Researcher: The target is a CopC domain-containing protein from Alphaproteobacteria.

Target sequence: MKFNLKSLALATVAIATMSTAALAHPKLVTATPAANATVSRTTTVKLTFSERVMPKLSNATLIMTGMPSMKNHPDMKMTGVTSAVAADGKSIVLTSAKALPAGSYRADWVIVGADTHRITGKHSFNVR

Starting minibinder: SLKSFFYSLAIQLIMAPDDGISKEGILDKLAKRLAEKFGPEEAKKILELFKKAFEDIPDDEDDPSVWLEAFFKGAEEYLKKRKEEEEQ

The two are predicted to dock like this:
């Protein structure tokens, strides 16, 4: 707690960034698969943010939202999928143990930046 | 809902990280989960529907899409039959 980023951030950025740091927060910059793209034979979803994110407080889940042969498909959380912040400190990588089945998907992500601001979002793509 | 049960169950059985995919493995796990949910008599009836839905799939088919599509067809067929019985 004493080494909390709030105390350190105030000490390290008090003069230079007080007017703008309070307004800045991470945004989703890129993703693979790209938004609403259709890809095949993938085990990996990568979400890259504009700033570093805290690994222990940032994660994503993968939801299957539909299949080609099914109408009114309920949202289904994919088991066998792990989430971790990559070595670059800016990306969440979702890894599936098995190739993702054909269908529509949504990654529901949560990130916390260094300023402890919590941001959520959704990223959709398709698998053929 | 019952639809959500079957769809979640399909993902659990087919996308499991530690198991390879096989017809016998899916059916064995399915039989256990159906008996827990529905009791042994209804579970047996449901399982026969799924055995039929899987009958043309090779026993060693390892593509999750093939198994999921067949599983959902079997589940939808059961749900349709159950709805028709409730309406009549």
């Amino acid at each position: 707690m004493k080494f909390n980023l709030k105390s350190l951030a105030l000490a390290t950025v008090a003069i230079a960034t007080m007017s703008t740091a309070a307004l800045a927060h991470p945004k989703l910059v890129t993703a693979t698969p790209a938004a609403n793209a259709t890809v095949s034979r993938t085990t990996t979803v990568k979400l890259t943010f504009s700033e570093r994110v805290m690994p222990k407080l940032s994660n994503a889940t993968l939801i299957m939202t539909g299949m080609p042969s099914m109408k009114n498909h309920p949202d289904m959380k994919m088991t066998g999928v792990t989430s971790a912040v990559a070595a670059d400190g800016k990306s969440i990588v979702l890894t599936s143990a098995k190739a993702l089945p054909a269908g529509s998907y949504r990654a529901d992500w949560v990130i916390v930046g260094a300023d402890t601001h919590r941001i959520t979002g959704k990223h959709s793509f398709n698998v053929r | 809902s019952l639809k959500s049960f079957f769809y979640s169950l399909a993902i659990q059985l087919i996308m499991a990280p530690d198991d390879g995919i096989s017809k016998e493995g899916i059916l064995d796990k399915l039989a256990k989960r159906l008996a827990e949910k529905f009791g042994p008599e209804e579970a047996k009836k449901i399982l026969e529907l799924f055995k039929k839905a899987f009958e043309d799939i090779p026993d060693d088919e390892d593509d999750p899409s093939v198994w999921l599509e067949a599983f959902f067809k079997g589940a939808e067929e059961y749900l349709k039959k159950r709805k028709e019985e409730e309406e009549q």

Modeller: All structures and binding effects here come from computation, not measurement.

Researcher: The first mutant has aspartate in place of the binder's Tyr7, in helix 1, and glutamate in place of Ile21, in a loop. What happens?

Modeller: Predicted affinity falls sharply, so the starting design remains our reference, the best so far. Tyr7 lay against target Met70, His73, Pro74 and Met76, and Ile21 against target Lys98. The mutant cannot be placed reliably, perhaps because charges suit these packing roles poorly.

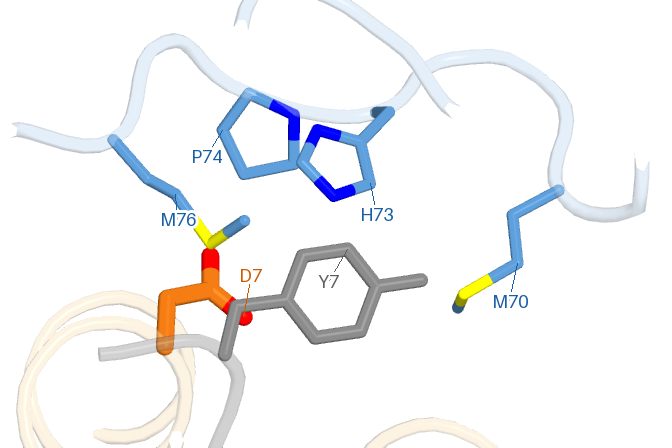
Aspartate in place of Tyr7 (old side chain gray, new orange), with target Met70, His73, Pro74 and Met76 in blue. The close-ups each come from a single predicted structure, whose polar contacts are dashed; the text goes by what most predictions agree on, which may be fewer bonds.

Researcher: And threonine in place of Pro64, in helix 4?

Modeller: Predicted binding is improved, and this becomes the reference. Threonine keeps proline's contact with target Lys98, adds Pro101 and hydrogen-bonds to the Ala99 backbone. Its hydroxyl, which proline lacks, may explain the gain. Binder Leu68 also reaches target Met64, while binder Pro17 leaves target Gly80.

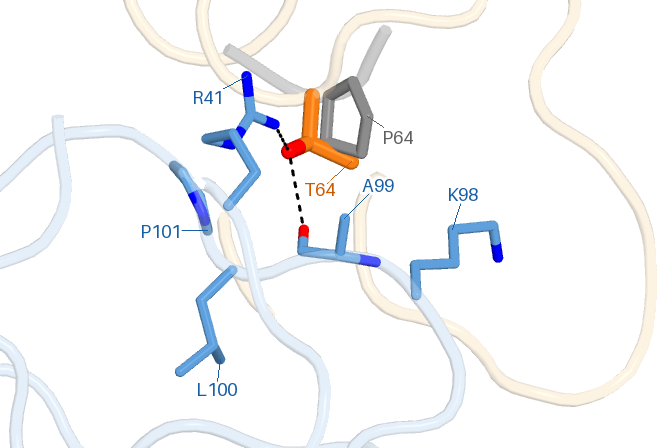
Threonine in place of Pro64, with target Arg41, Lys98, Ala99, Leu100 and Pro101.

Researcher: What about glutamate in place of Asp63, in the adjoining loop?

Modeller: It underperforms in silico. Aspartate only grazed target Arg41, whereas the longer glutamate forms a salt bridge with it. However, binder Leu68 loses target Met64, so the charge pair may come at the expense of packing.

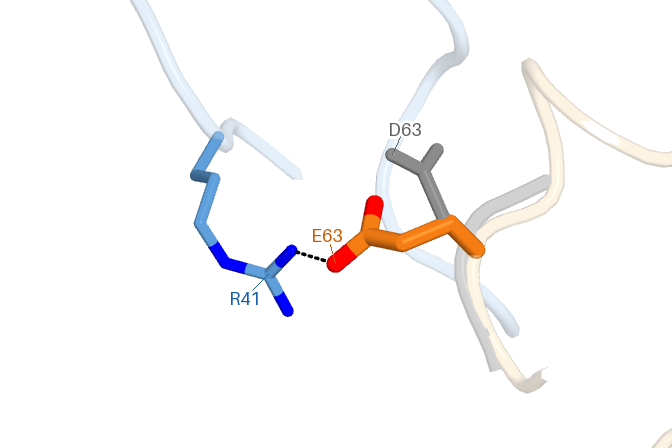
Glutamate in place of Asp63, with target Arg41.

Researcher: Arginine in place of Gln12, in helix 1, with glutamine in place of loop residue Ala16?

Modeller: The pair is predicted to weaken binding. Position 12 still just brushes target Thr79, and position 16 keeps its backbone hydrogen bond to target Lys98, so the contacts don't explain the loss.

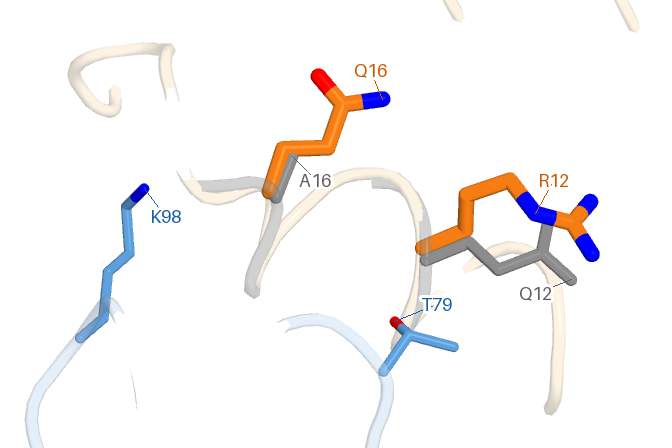
Glutamine in place of Ala16 and arginine in place of Gln12, with target Thr79 and Lys98.

Researcher: How about tyrosine in place of Ser4, in helix 1, and arginine in place of Phe50, in helix 3?

Modeller: Predicted affinity rises, and both swaps join the reference. Serine had no lasting contact, but tyrosine's ring rests on target Met76. Position 50 stays off the interface. Binder Lys3 and Glu69 gain hydrogen bonds to target Asn72 and Ser69, although some methionine packing is lost elsewhere. Tyrosine plausibly helps, but the swaps aren't separated here.

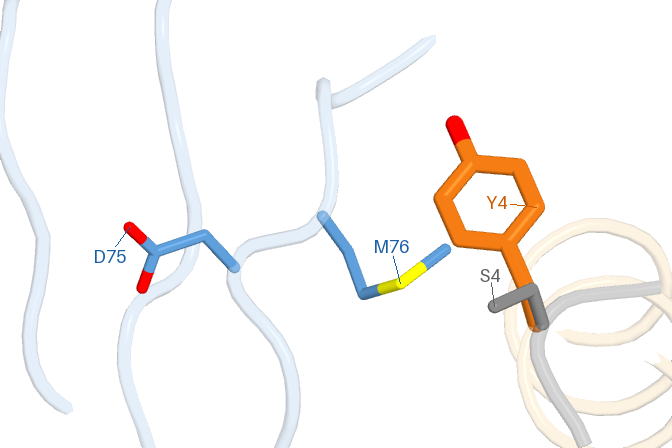
Tyrosine in place of Ser4, with target Asp75 and Met76.

Researcher: Leucine in place of both Phe6, in helix 1, and Phe54, in helix 3?

Modeller: That mutant is inferior by the score. Neither position engages the target before or after, yet binder Ile21 loses target Lys98. The smaller side chains may support the binder's own fold less well.

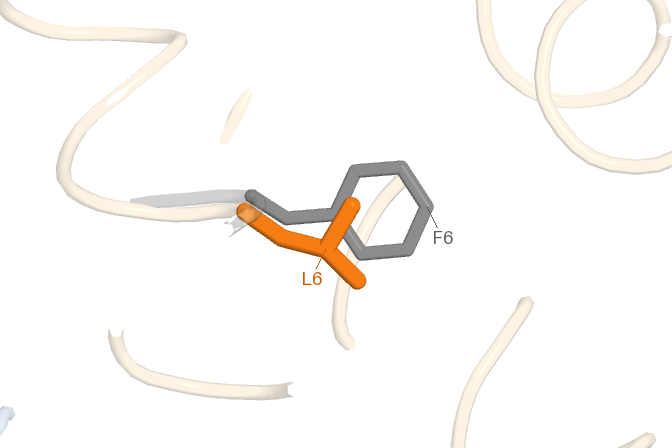
Leucine in place of Phe6, with no target residue near enough to draw.

Researcher: What does threonine in place of Tyr4 do?

Modeller: Predicted binding is reduced. The ring lay against target Met76, which threonine hardly reaches. A short, branched side chain seems unable to span that gap.

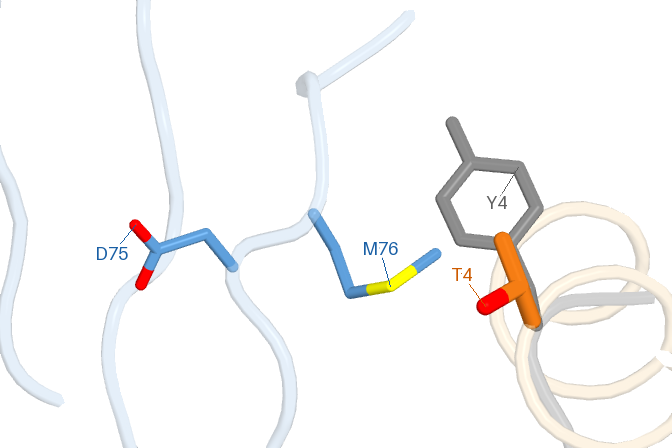
Threonine in place of Tyr4, with target Asp75 and Met76.

Researcher: In helix 4, glutamate in place of Ser65 and methionine in place of Phe72?

Modeller: Predicted affinity falls steeply. Glutamate preserves serine's contacts with target Pro101 and the Ala102 backbone, but methionine loses the ring's packing against target Met67, Met70 and His73. That loss is a likely cause, though glutamate may contribute.

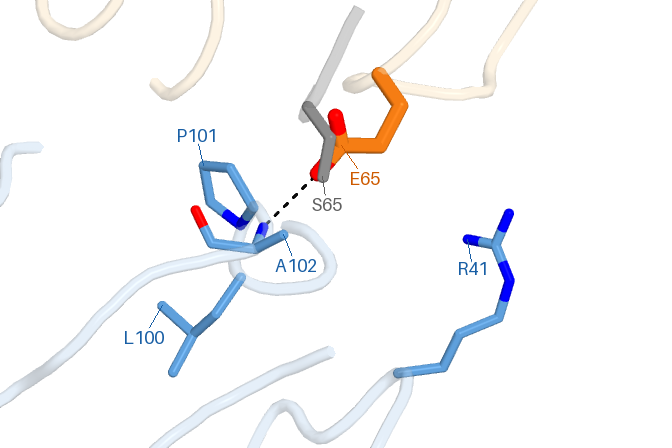
Glutamate in place of Ser65, with target Arg41, Leu100, Pro101 and Ala102.

Researcher: And arginine in place of Tyr4, with glycine in place of Ala10 in the same helix?

Modeller: Predicted binding is essentially unchanged, so the reference stands. Arginine trades target Met76 for Pro74 and a hydrogen bond to the Asp75 backbone. Position 10 stays out of contact. Binder Asp18 gains a salt bridge to target Lys98, while binder Thr64 loses target Pro101. These exchanges may cancel.

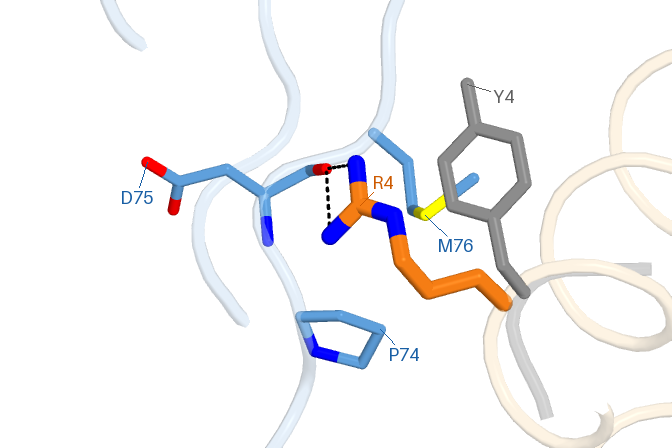
Arginine in place of Tyr4, with target Pro74, Asp75 and Met76.

Researcher: Glutamate in place of loop residue Asp18?

Modeller: It roughly ties in silico and isn't kept. Neither acid holds a lasting contact with the target, so extra length with the same charge probably matters little.

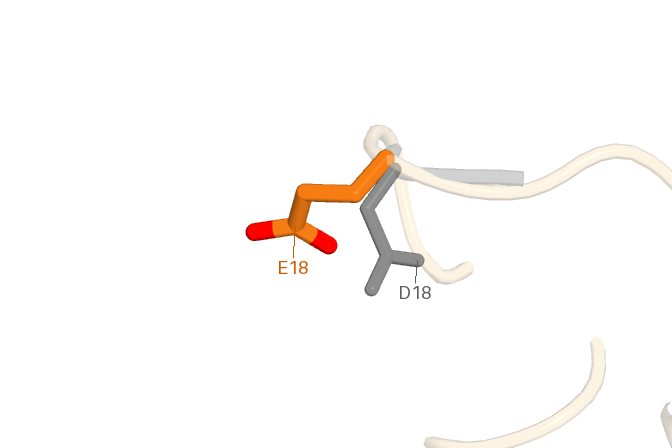
Glutamate in place of Asp18, with no target residue within drawing range.

Researcher: What about proline in place of Ile11, in helix 1?

Modeller: It is predicted to weaken binding greatly. Isoleucine sat against target Met76 and Met78. Proline keeps Met76 and adds a backbone hydrogen bond to Thr79, but loses Met78. Binder Lys3, Tyr4 and Tyr7 each lose a contact too, suggesting that proline, lacking an amide hydrogen, distorts the helix.

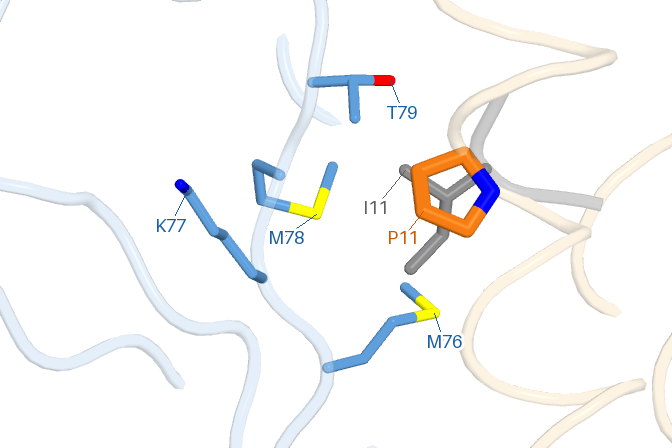
Proline in place of Ile11, with target Met76, Lys77, Met78 and Thr79.

Researcher: Arginine in place of Lys3, near the start of that helix?

Modeller: Predicted affinity holds about level, and lysine stays. Arginine gives up both the hydrogen bond to target Asn72's backbone and the contact with Pro74, so these appear dispensable.

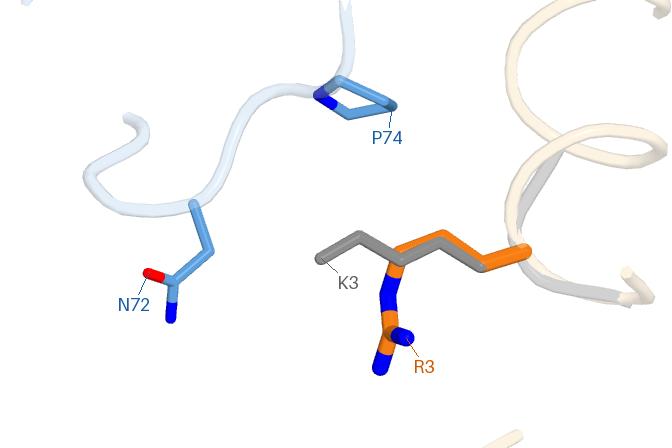
Arginine in place of Lys3, with target Asn72 and Pro74.

Researcher: And tyrosine in place of Met15, at its other end?

Modeller: The mutant is far inferior by the score. Tyrosine retains methionine's contacts with target Met78, Lys98 and Pro101, adds Gly80, Val81 and Leu100, and hydrogen-bonds to Ser96. But binder Ile11 loses target Met76, and binder Ile21 and Thr64 lose target Lys98. The rigid ring may displace neighbours that flexible methionine accommodates.

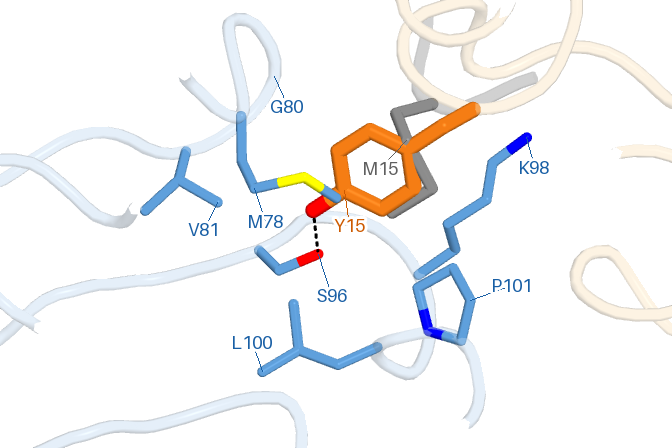
Tyrosine in place of Met15, with target Met78, Gly80, Val81, Ser96, Lys98, Leu100 and Pro101.

Researcher: Glutamine in place of Glu69, in helix 4?

Modeller: Predicted binding is about unchanged, so glutamate remains. A hydrogen bond to target Ser69 gives way to one with the Pro68 backbone, plus contact with Met67, while binder Leu68 loses target Met64. The negative charge seems unnecessary.

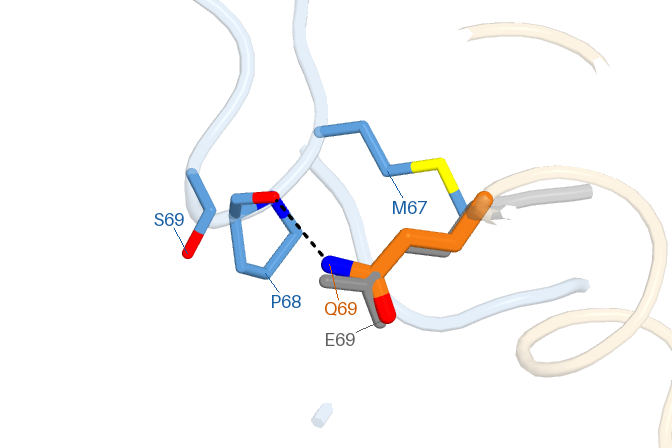
Glutamine in place of Glu69, with target Met67, Pro68 and Ser69.

Researcher: How does methionine in place of Tyr7 fare?

Modeller: It is comparable by the score and isn't adopted. Methionine covers target His73, Pro74 and Met76, as tyrosine did, and adds Met70. A large nonpolar surface apparently suffices without a ring.

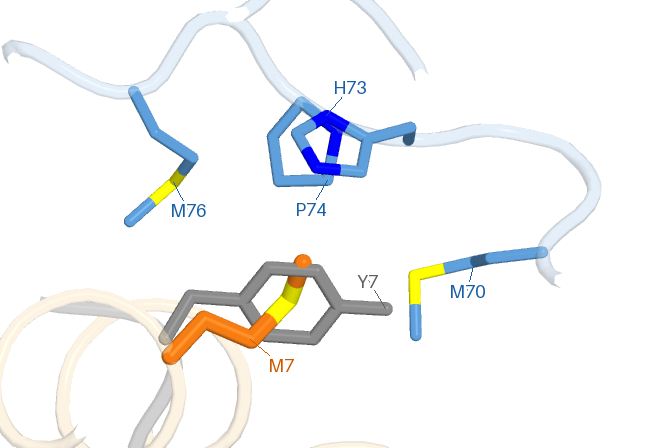
Methionine in place of Tyr7, with target Met70, His73, Pro74 and Met76.

Researcher: Threonine in place of Tyr4 again, now with leucine in place of Ile11?

Modeller: This underperforms by a wide margin in silico. Position 4 loses target Met76, while leucine still meets Met76 and Met78. Binder Leu68 and Phe72 lose target Met64 and His73, respectively. Threonine alone cost less, so leucine's different branching probably adds to the damage.

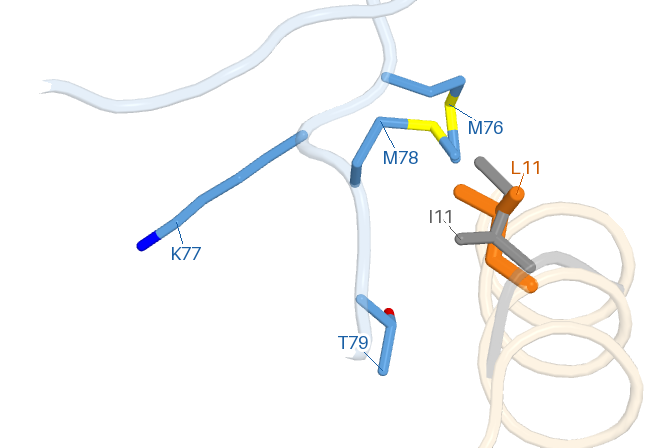
Leucine in place of Ile11, with target Met76, Lys77, Met78 and Thr79.

Researcher: Leucine in place of Phe71 and aspartate in place of Glu76, both in helix 4?

Modeller: Together they are predicted to strengthen binding, and both enter the reference. Position 71 remains off the interface, and position 76 only skims target Met70 either way. The contacts don't account for the gain.

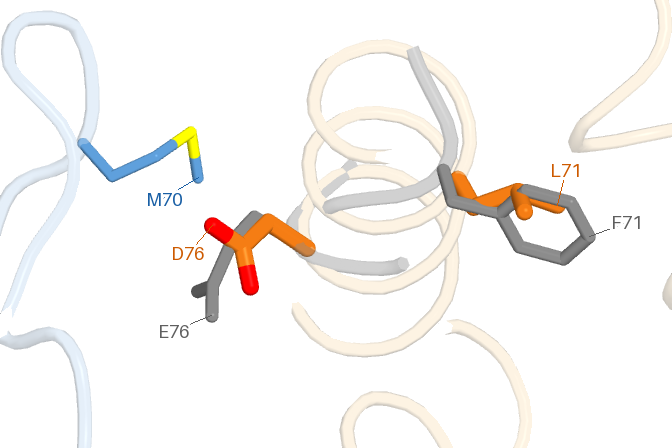
Aspartate in place of Glu76 and leucine in place of Phe71, with target Met70.

Researcher: Arginine in place of Tyr7, with asparagine in place of neighbouring Ser8?

Modeller: Predicted affinity falls. Arginine keeps target Pro74 and Met76 but loses His73, while position 8 still only grazes Met76. Binder Lys3 and Thr64 each lose a contact as well. A charge may suit this largely nonpolar patch poorly, though neither swap is isolated.

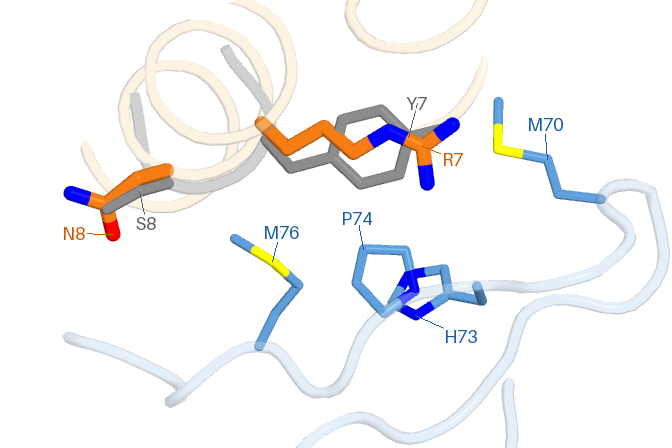
Arginine in place of Tyr7 and asparagine in place of Ser8, with target Met70, His73, Pro74 and Met76.

Researcher: And proline in place of Asp63, with serine in place of Phe72?

Modeller: Predicted binding is greatly reduced. In the current reference, Asp63 forms a salt bridge with target Arg41. Proline cannot, although binder Asp62 takes over. Serine loses the ring's contacts with target Met67, Met70 and His73. Both mutants lacking Phe72 suffer heavily, which points to the ring, but each carries a second swap.

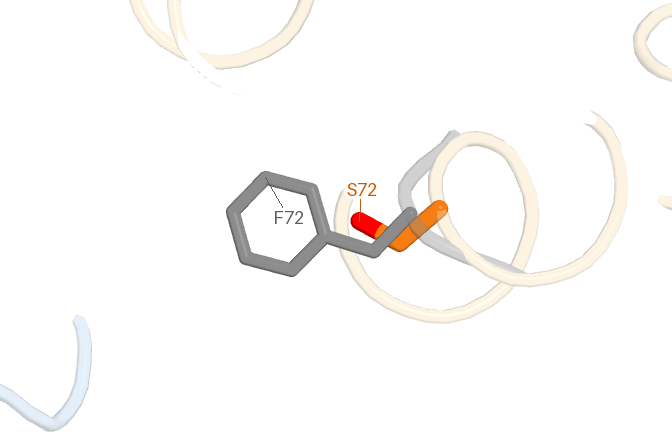
Serine in place of Phe72, with the old binder laid onto the new pose and no target residue near enough to draw.

Researcher: Which design is best overall?

Modeller: The one carrying Tyr4, Arg50, Thr64, Leu71 and Asp76. It is far superior to the start by the score, and its interface is predicted with confidence.

Final sequence: SLKYFFYSLAIQLIMAPDDGISKEGILDKLAKRLAEKFGPEEAKKILELRKKAFEDIPDDEDDTSVWLEALFKGADEYLKKRKEEEEQ

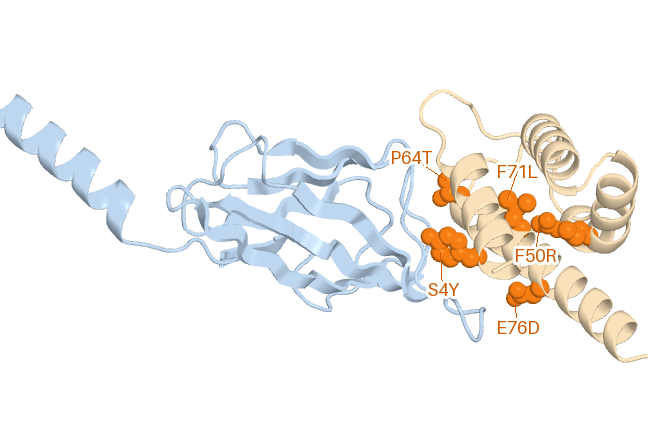
The final complex, with the target pale blue, the binder pale orange and side chains that differ from the start as orange spheres.

Researcher: What does this target want from a binder?

Modeller: The predictions favor two helices laying nonpolar side chains over its methionine-rich loop and Pro101. On binder helix 1, that means a long side chain such as tyrosine at 4, tyrosine or methionine at 7, isoleucine at 11 and flexible methionine at 15, together covering target Met76 and Met78. On helix 4, Leu68 and aromatic Phe72 cover target Met64, Met67 and Met70.

Beside this packing, they favor small polar groups. Binder Thr64 and Ser65 hydrogen-bond to the target backbone and join Asp63 around target Arg41, while the binder's backbone at 16 and 19 holds target Lys98.

They disfavor proline at 11, a bulky ring at 15, threonine at 4 and a longer acid at 63. Paired swaps also argue, less firmly, against charge at 7, leucine at 11 and removing the ring at 72. Added contacts are no guarantee of better predicted binding when existing packing is lost.